The target is an Hsp20/alpha crystallin family protein from a Myxococcales bacterium: MNTETNKLEGRPTRVLYAPVDIFENDNGLHLRADLPGVTQEALEIRLHEGQLDIVGRRPLNPGRGEGFIEYRRRFQVPRHVDGSKVTARLDRGVLLVDLPKADAARPRVIPIQNG

The starting binder is an antibody Fv: VH: EVQLQQSGAELVKPGASVKLSCTASGFIKNFNTIHWVKQRPEQGLEWIGRISFYDGKTKYDPKFQGKATITADTSSNTAYLQLSSLTSEDTAVYYCARLGLKGYWGQGTTLTVSS VL: DIVLTQSQKFMSTSVGDRVSVTCKASQNIYGYLAWYQQKPGQSPKALIYSASSRQSGVPDRFTGSGSGTDFTLTISNVQSEDLAEYFCQQKKSSPLTFGGGTKLEIK

Predicted starting complex, target first:
């Protein structure tokens, strides 16, 4: 409603549930979340007791003031996913999370070559 | 649960080097960024630098360049802080932390440099 | 470097009171400010992120406010376990910097 945000002190943090696509193939689950304007430093991804939590923030009006948009999503990760091999990357506001099966048949890419 | 576990206290002589460690749990390994912070009672909290586990890139406060080297081993989800040419000014508690969106801190490692 | 000034180094209060800890930034940091609590002999514990958002598990009596250069941590209904030092920290730009701290004493 048009008056709710006008009663908050300062600029409020607005919570949005990010649009998410999930698909599964032979390698596991793959999640795509749209987090426009969120930098890696303002993005929290946790995997805890089979729960994947995603929280990201961006400024509401960059360069004009304070106030944030917070994107939130929470997923229960299936038991066939190997939580120790979950990886993520953020590319121009699109978060990609790979949740590999707990399956030793898949060759693992060793990331030390990039970092 | 998200935890940062640091290595134990160190007693070293001036001129030596030391390598402190910080092992993270509850984070996605390749999306983890670990910061190092120095605390002395009269100088407060000082940011040393950070490392991204995704690409291995580091950033340092200029006053710690040449003193501190931050590295990581993504397979063990462990960050390291190496301090060289130790002097009494390096005597402090050293914390590892995640300082992105939300803050999470290790328990601290006491380093004593004594002749 | 962005300097954070906590003008009150010590504050004294009583259980049940309301106390405010201030933090002033040397330049506009928008809302990129965190508050930490450090009890004696312990590591810092995060209270507030993004100037006004409580971290999980932080009681409602801790409230962050402010923007730009002037920030406040308010503790309402102060409890004996709130005996600690409180630090602000900016996350706008590297190097990340911390306020000098405010030590809260409970009478």
């Amino acid at each position: 409603m048009n008056t709710e945000t006008n009663k908050l002190e300062g600029r409020p943090t607005r919570v949005l549930y990010a649009p998410v696509d999930i698909f599964e193939n032979d390698n596991g689950l793959h999640l795509r979340a749209d987090l426009p304007g969120v930098t890696q430093e303002a993005l929290e991804i946790r995997l805890h007791e089979g729960q994947l939590d995603i929280v990201g923030r961006r400024p509401l009006n960059p360069g004009r003031g304070e106030g944030f948009i917070e994107y939130r999503r929470r997923f229960q990760v299936p038991r066939h996913v190997d939580g120790s091999k979950v990886t993520a990357r953020l590319d121009r506001g699109v978060l990609l999370v790979d949740l590999p099966k707990a399956d030793a048949a898949r060759p693992r890419v060793i990331p030390i070559q990039n970092g | 649960e998200v935890q940062l576990q640091q290595s134990g206290a160190e007693l070293v002589k001036p001129g030596a080097s030391v390598k402190l460690s910080c092992t993270a749990s509850g984070f996605i390994k390749n999306f983890n960024t670990i910061h190092w912070v120095k605390q002395r009672p009269e100088q407060g909290l000082e940011w040393i630098g950070r490392i991204s586990f995704y690409d291995g890139k580091t950033k340092y406060d200029p006053k710690f360049q040449g003193k501190a080297t931050i590295t990581a081993d993504t397979s063990s989800n462990t960050a390291y802080l190496q301090l060289s040419s130790l002097t009494s000014e390096d005597t402090a508690v050293y914390y590892c932390a995640r300082l992105g969106l939300k803050g999470y801190w290790g328990q601290g490692t006491t380093l004593t440099v004594s002749s | 470097d962005i300097v954070l000034t906590q003008s009150q180094k010590f504050m004294s209060t009583s259980v049940g009171d309301r106390v405010s800890v201030t933090c002033k930034a040397s330049q506009n940091i928008y809302g990129y400010l965190a508050w930490y609590q450090q009890k004696p002999g312990q590591s810092p514990k995060a209270l507030i992120y993004s100037a006004s958002s409580r971290q999980s598990g932080v009681p409602d009596r801790f409230t962050g406010s402010g923007s730009g250069t002037d920030f406040t941590l308010t503790i309402s209904n102060v409890q004996s376990e709130d005996l600690a030092e409180y630090f602000c920290q900016q996350k706008k730009s590297s190097p990340l910097t911390f306020g000098g701290g405010t030590k809260l004493e409970i009478k």

The site centers on target strand residues Leu43 to His48, Arg57 to Pro59 and Thr87 to Arg89, plus the loop holding Gln40 and Glu41. Numbering is sequential along each chain, not by an antibody scheme. Every structure is computed, and every effect comes from comparing predicted interfaces, not from measurement. Each round mutates the baseline, the best design so far, which initially has no reliable placement on the target.

## Round 1

With no contacts established, is a variant taking heavy-chain isoleucine 28 to leucine and light-chain serine 50 to asparagine worth synthesizing for tighter binding?

No, it is predicted to bind worse. Neither design docks reliably, so contacts cannot explain why.

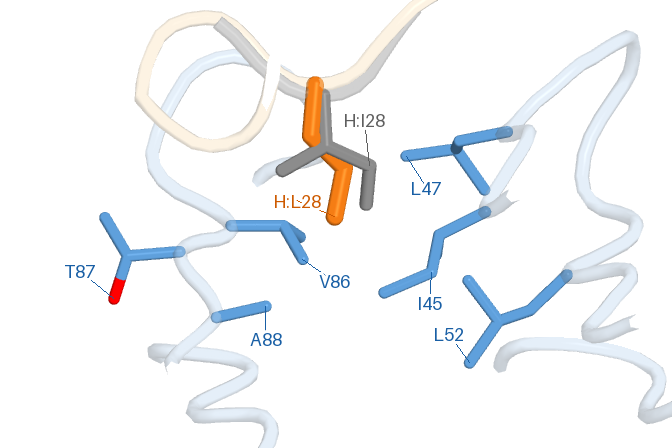
Heavy-chain isoleucine 28 to leucine near target Ile45 and Val86, with the old side chain gray, the new orange and the target blue. Dashes in these pictures mark polar contacts in a single prediction; the discussion ignores those that don't recur across predictions.

## Round 2

What happens if heavy-chain phenylalanine 31 goes to leucine and heavy-chain tyrosine 104 to lysine, again without known contacts?

Predicted binding gets weaker. Placement remains uncertain, leaving the cause open.

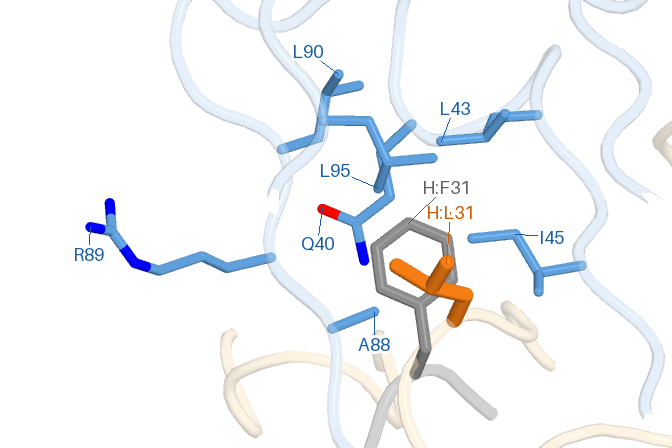
Heavy-chain phenylalanine 31 to leucine near target Leu43, Ile45 and Ala88.

## Round 3

Does changing light-chain glycine 31 to phenylalanine and light-chain lysine 92 to tyrosine, neither with an established partner, cost affinity?

No, predicted affinity rises, and this becomes the baseline. Light-chain Phe31, in CDR-L1, lies against target Arg57, Arg58, Pro59 and Phe68, while light-chain Tyr92 makes no consistent contact. The phenylalanine may supply an anchor that glycine cannot, though the mutations are not tested separately.

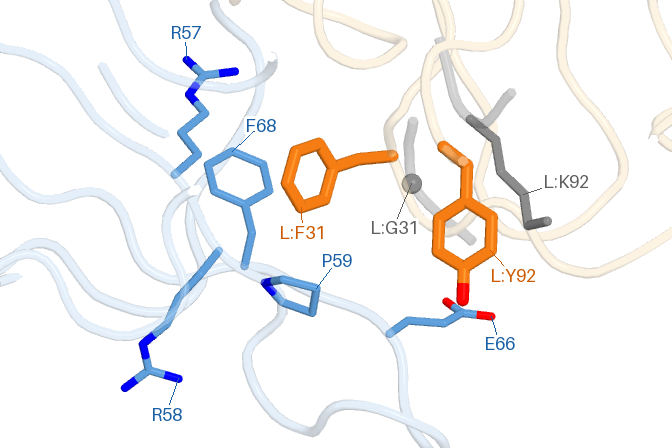
Light-chain glycine 31 to phenylalanine and lysine 92 to tyrosine, with target Arg57, Pro59 and Phe68.

## Round 4

Heavy-chain Thr33 hydrogen-bonds to target Gln40, and light-chain Phe31 covers the patch around target Pro59. Which binds more strongly, the baseline or a variant taking this threonine 33 to tryptophan and phenylalanine 31 to leucine?

The baseline, by a wide predicted margin. The variant has no dependable placement; tryptophan may crowd its neighbors, or leucine cover too little.

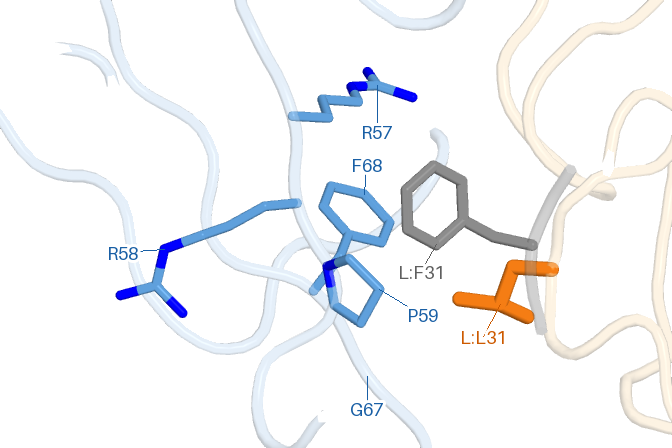
Light-chain phenylalanine 31 to leucine, overlaid on the earlier pose near target Pro59 and Phe68.

## Round 5

Heavy-chain Thr33 bonds to target Gln40, while light-chain Leu96 has no regular partner. Briefly, what does changing this threonine 33 to asparagine and leucine 96 to phenylalanine do?

It improves predicted binding, and both are kept. Heavy-chain Asn33 rests against target Gln40, and light-chain Phe96 reaches target Glu41. Broader contact with this loop may outweigh the lost hydrogen bond.

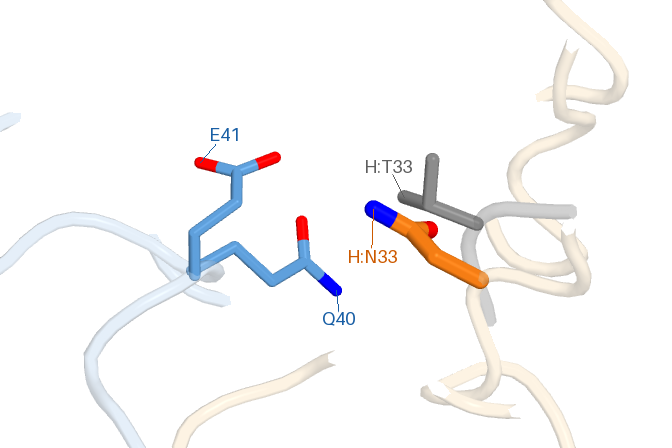
Heavy-chain threonine 33 to asparagine beside target Gln40 and Glu41.

## Round 6

Heavy-chain Lys29 pairs backbones with target Val86. Light-chain Tyr30 touches target Pro59 and Pro62 and hydrogen-bonds to Gly63's backbone. Does changing this lysine 29 to valine and tyrosine 30 to aspartate weaken or strengthen binding?

It greatly weakens predicted binding, leaving no clear pose. Small, charged aspartate probably replaces a ring poorly against prolines, though valine may contribute.

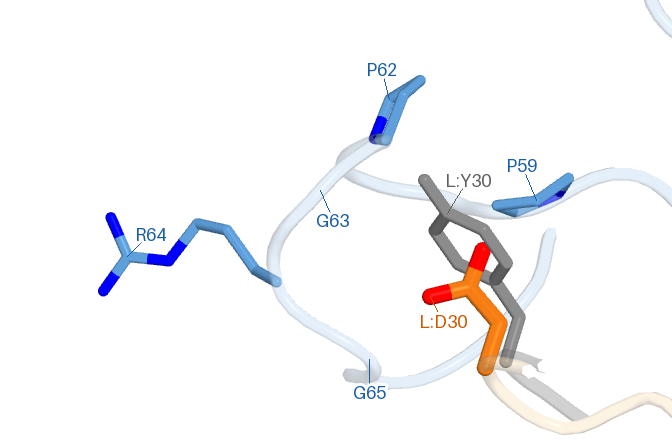
Light-chain tyrosine 30 to aspartate, overlaid near target Pro59, Pro62 and Gly63.

## Round 7

Heavy-chain Tyr54 leans on target Arg89, and heavy-chain Gly100 grazes target Gln40, Glu41 and Leu43. Is taking this tyrosine 54 to arginine and glycine 100 to serine worthwhile?

No, expected binding is far worse. Docking becomes uncertain, perhaps because the arginines repel or serine lacks room.

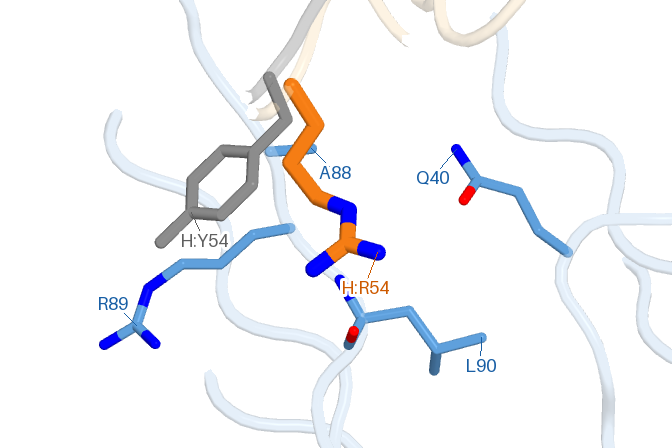
Heavy-chain tyrosine 54 to arginine, overlaid near target Arg89.

## Round 8

Light-chain Ser50 hydrogen-bonds to target Arg57, and light-chain Ser52 pairs backbones with target Gly10. What happens on changing this serine 50 to glutamate and serine 52 to valine?

Predicted binding falls sharply, with no settled pose. Glutamate could attract arginine, but may be too long here; valine's share is unknown.

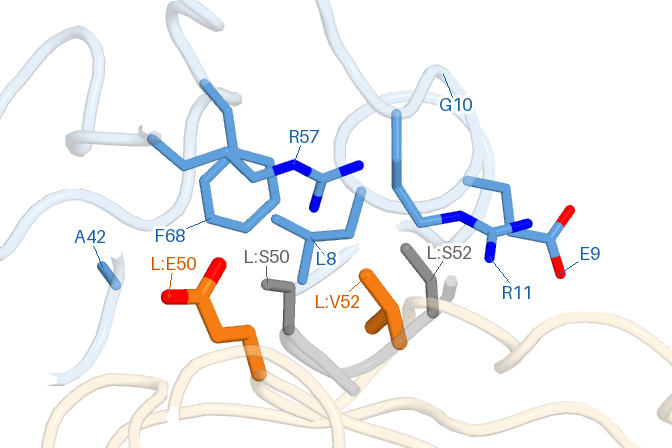
Light-chain serine 50 to glutamate and serine 52 to valine, with target Gly10 and Arg57.

## Round 9

Heavy-chain Asn33 meets target Gln40, and light-chain Tyr30 meets target Pro59, Pro62 and Gly63. Does changing both this asparagine 33 and tyrosine 30 to arginine lose affinity?

Yes, the predicted loss is large, and no reliable pose remains. Arginine may be too bulky at the first position or a poor substitute for a ring at the second.

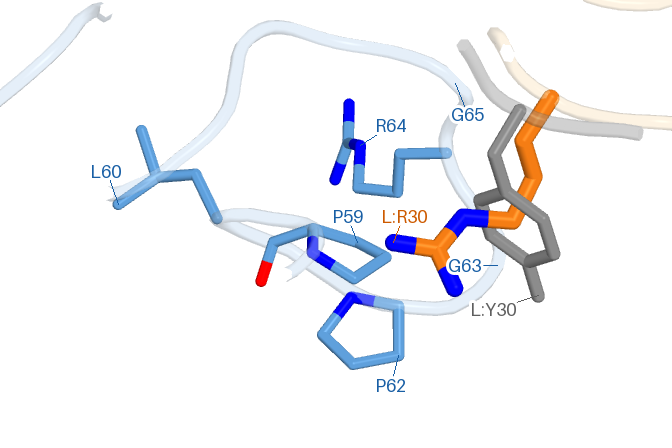
Light-chain tyrosine 30 to arginine, overlaid near target Pro59 and Pro62.

## Round 10

Heavy-chain Phe31 contacts target Gln40, Leu43, Ile45, Ala88 and Arg89. Heavy-chain Leu99 and Gly100 skim target Glu41, while heavy-chain Leu101 sits against target Ala42 to Glu44, Val55 and Arg57. How does changing heavy-chain phenylalanine 31 to tyrosine, leucine 99 to proline, glycine 100 to tyrosine and leucine 101 to phenylalanine rank against the baseline?

The baseline is predicted to bind far more strongly. The variant cannot be placed reliably; added bulk may disrupt close packing, or proline may reshape CDR-H3.

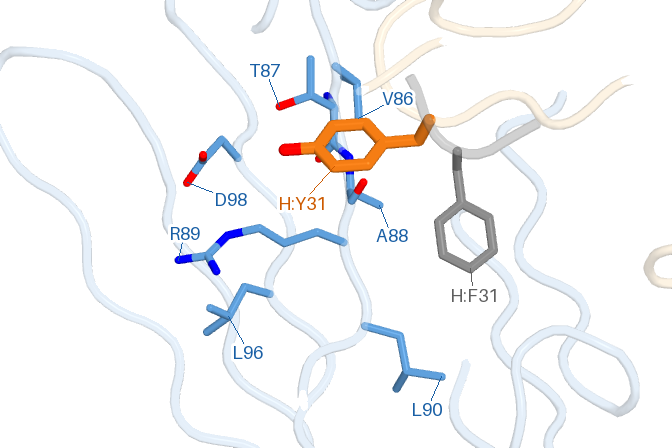
Heavy-chain phenylalanine 31 to tyrosine, overlaid near target Ala88 and Arg89.

## Round 11

Heavy-chain Gly100 and light-chain Phe96 border target Glu41. Light-chain Tyr49 brushes target Arg57, to which light-chain Ser53 hydrogen-bonds. In short, what follows from heavy-chain glycine 100 to aspartate plus light-chain tyrosine 49 to lysine, serine 53 to asparagine and phenylalanine 96 to leucine?

Modelled binding is severely impaired, and placement is unclear. Like charges may be responsible, with aspartate near target Glu41 and lysine near target Arg57.

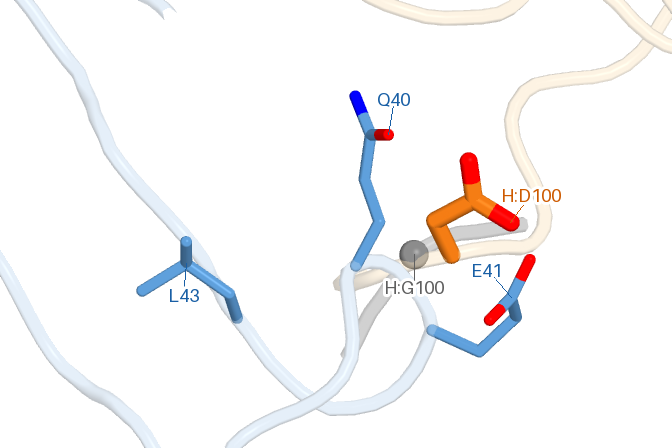
Heavy-chain glycine 100 to aspartate, overlaid near target Gln40, Glu41 and Leu43.

## Round 12

Heavy-chain Gly103 has no stable target contact, and light-chain Ser52 pairs backbones with target Gly10. Does changing this glycine 103 to serine and serine 52 to threonine weaken or strengthen binding?

It strengthens predicted binding, and both join the baseline. Light-chain Thr52 hydrogen-bonds to the same target backbone, and heavy-chain Ser103 gains no partner, so the contacts do not explain the gain.

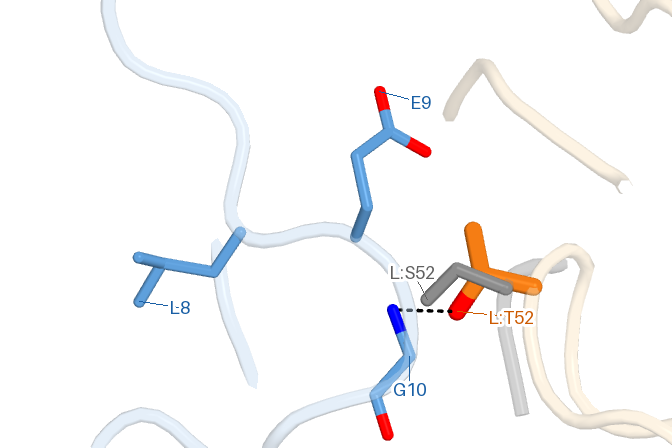
Light-chain serine 52 to threonine beside target Leu8, Glu9 and Gly10.

## Round 13

Light-chain Tyr30 and Tyr32 share target Pro59, while light-chain Ser50 and Phe96 meet target Arg57 and Glu41, respectively. Is a variant taking light-chain tyrosine 30 to glutamine, tyrosine 32 to asparagine, serine 50 to proline and phenylalanine 96 to leucine worth making?

No, it is expected to bind far worse. Removing three rings and a hydrogen-bonding serine plausibly explains its uncertain docking.

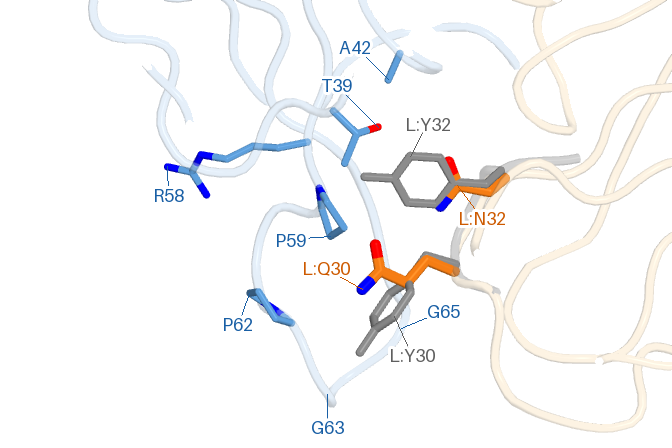
Light-chain tyrosine 30 to glutamine and tyrosine 32 to asparagine, overlaid near target Ala42, Pro59 and Pro62.

## Round 14

Heavy-chain Asn33 and Gly100 adjoin target Gln40, while light-chain Tyr30 and Tyr32 together cover target Ala42, Pro59 and Pro62. What happens with heavy-chain asparagine 33 to tyrosine and glycine 100 to leucine, plus light-chain tyrosine 30 to valine and tyrosine 32 to serine?

Computed binding gets much weaker, without a trustworthy pose. The heavy-chain mutations may crowd the target loop while the light-chain ones strip away packing.

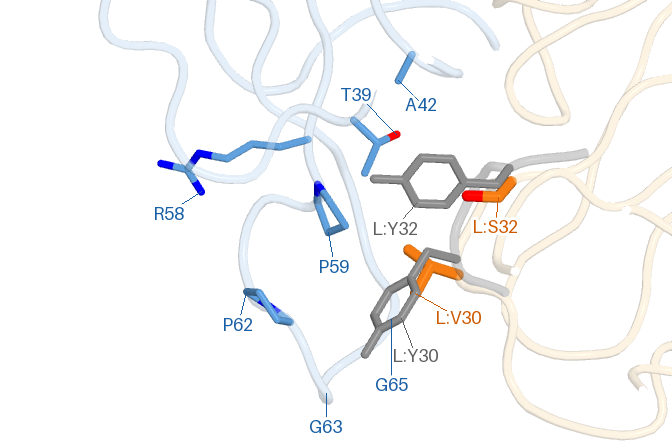
Light-chain tyrosine 30 to valine and tyrosine 32 to serine, overlaid near target Ala42, Pro59 and Pro62.

## Round 15

Heavy-chain Tyr54 hydrogen-bonds to target Arg89, as light-chain Thr52 does to target Gly10. Heavy-chain Leu99 and Lys102 graze target Glu41 and Glu44, respectively. Is affinity lost with heavy-chain tyrosine 54 to phenylalanine, leucine 99 to phenylalanine and lysine 102 to isoleucine, plus light-chain threonine 52 to methionine?

No, predicted affinity increases, and all four are kept. Heavy-chain Ile102 lies against target Glu44 and bonds to it through its own backbone, while heavy-chain Tyr104 loses its hydrogen bond there. Heavy-chain Phe54 and light-chain Met52 touch their predecessors' partners without hydrogen bonds, and heavy-chain Phe99 only brushes target Gln40 and Glu41. Better packing may offset the lost bonds, but no single mutation can be credited.

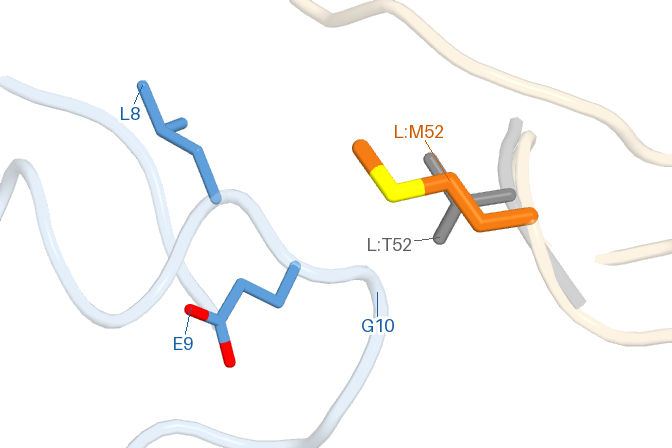
Light-chain threonine 52 to methionine beside target Leu8, Glu9 and Gly10.

## What does this target want?

The round 15 design is the overall best, with a confidently modelled interface and far better predicted binding than the start: VH: EVQLQQSGAELVKPGASVKLSCTASGFIKNFNNIHWVKQRPEQGLEWIGRISFFDGKTKYDPKFQGKATITADTSSNTAYLQLSSLTSEDTAVYYCARFGLISYWGQGTTLTVSS VL: DIVLTQSQKFMSTSVGDRVSVTCKASQNIYFYLAWYQQKPGQSPKALIYSAMSRQSGVPDRFTGSGSGTDFTLTISNVQSEDLAEYFCQQKYSSPFTFGGGTKLEIK

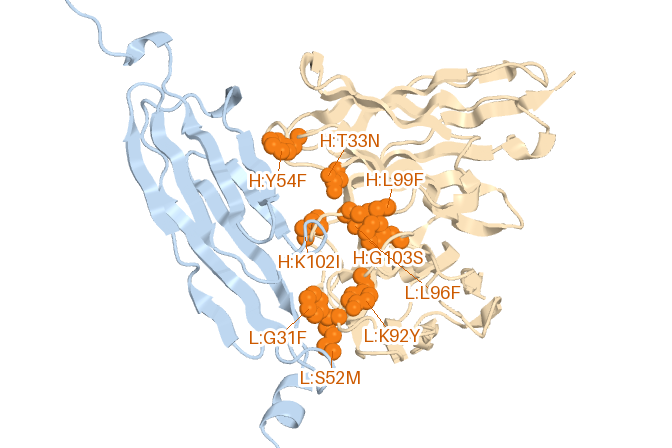
The final complex, with the target pale blue, the binder pale orange and side chains changed from the start as orange spheres.

The predictions favor hydrophobic side chains along the target's strands: heavy-chain Ile28 and Phe31 against target Ile45 and Ala88, heavy-chain Phe54 on target Arg89, and heavy-chain Leu101 and Ile102 around target Leu43 and Glu44. Heavy-chain Lys29 adds backbone hydrogen bonds to target Val86 and Ala88, and heavy-chain Arg98 forms a salt bridge with target Glu44.

They also favor aromatic rings at light-chain positions 30 to 32 around target Pro59, light-chain Phe96 against target Glu41, and small hydrogen-bonding residues at light-chain positions 50 and 53 beside target Arg57.

They disfavor losing those rings, adding large side chains at heavy-chain position 33, replacing heavy-chain Gly100, and placing like charges near target Glu41, Arg57 or Arg89. Because every round combines mutations, each of these preferences remains an inference.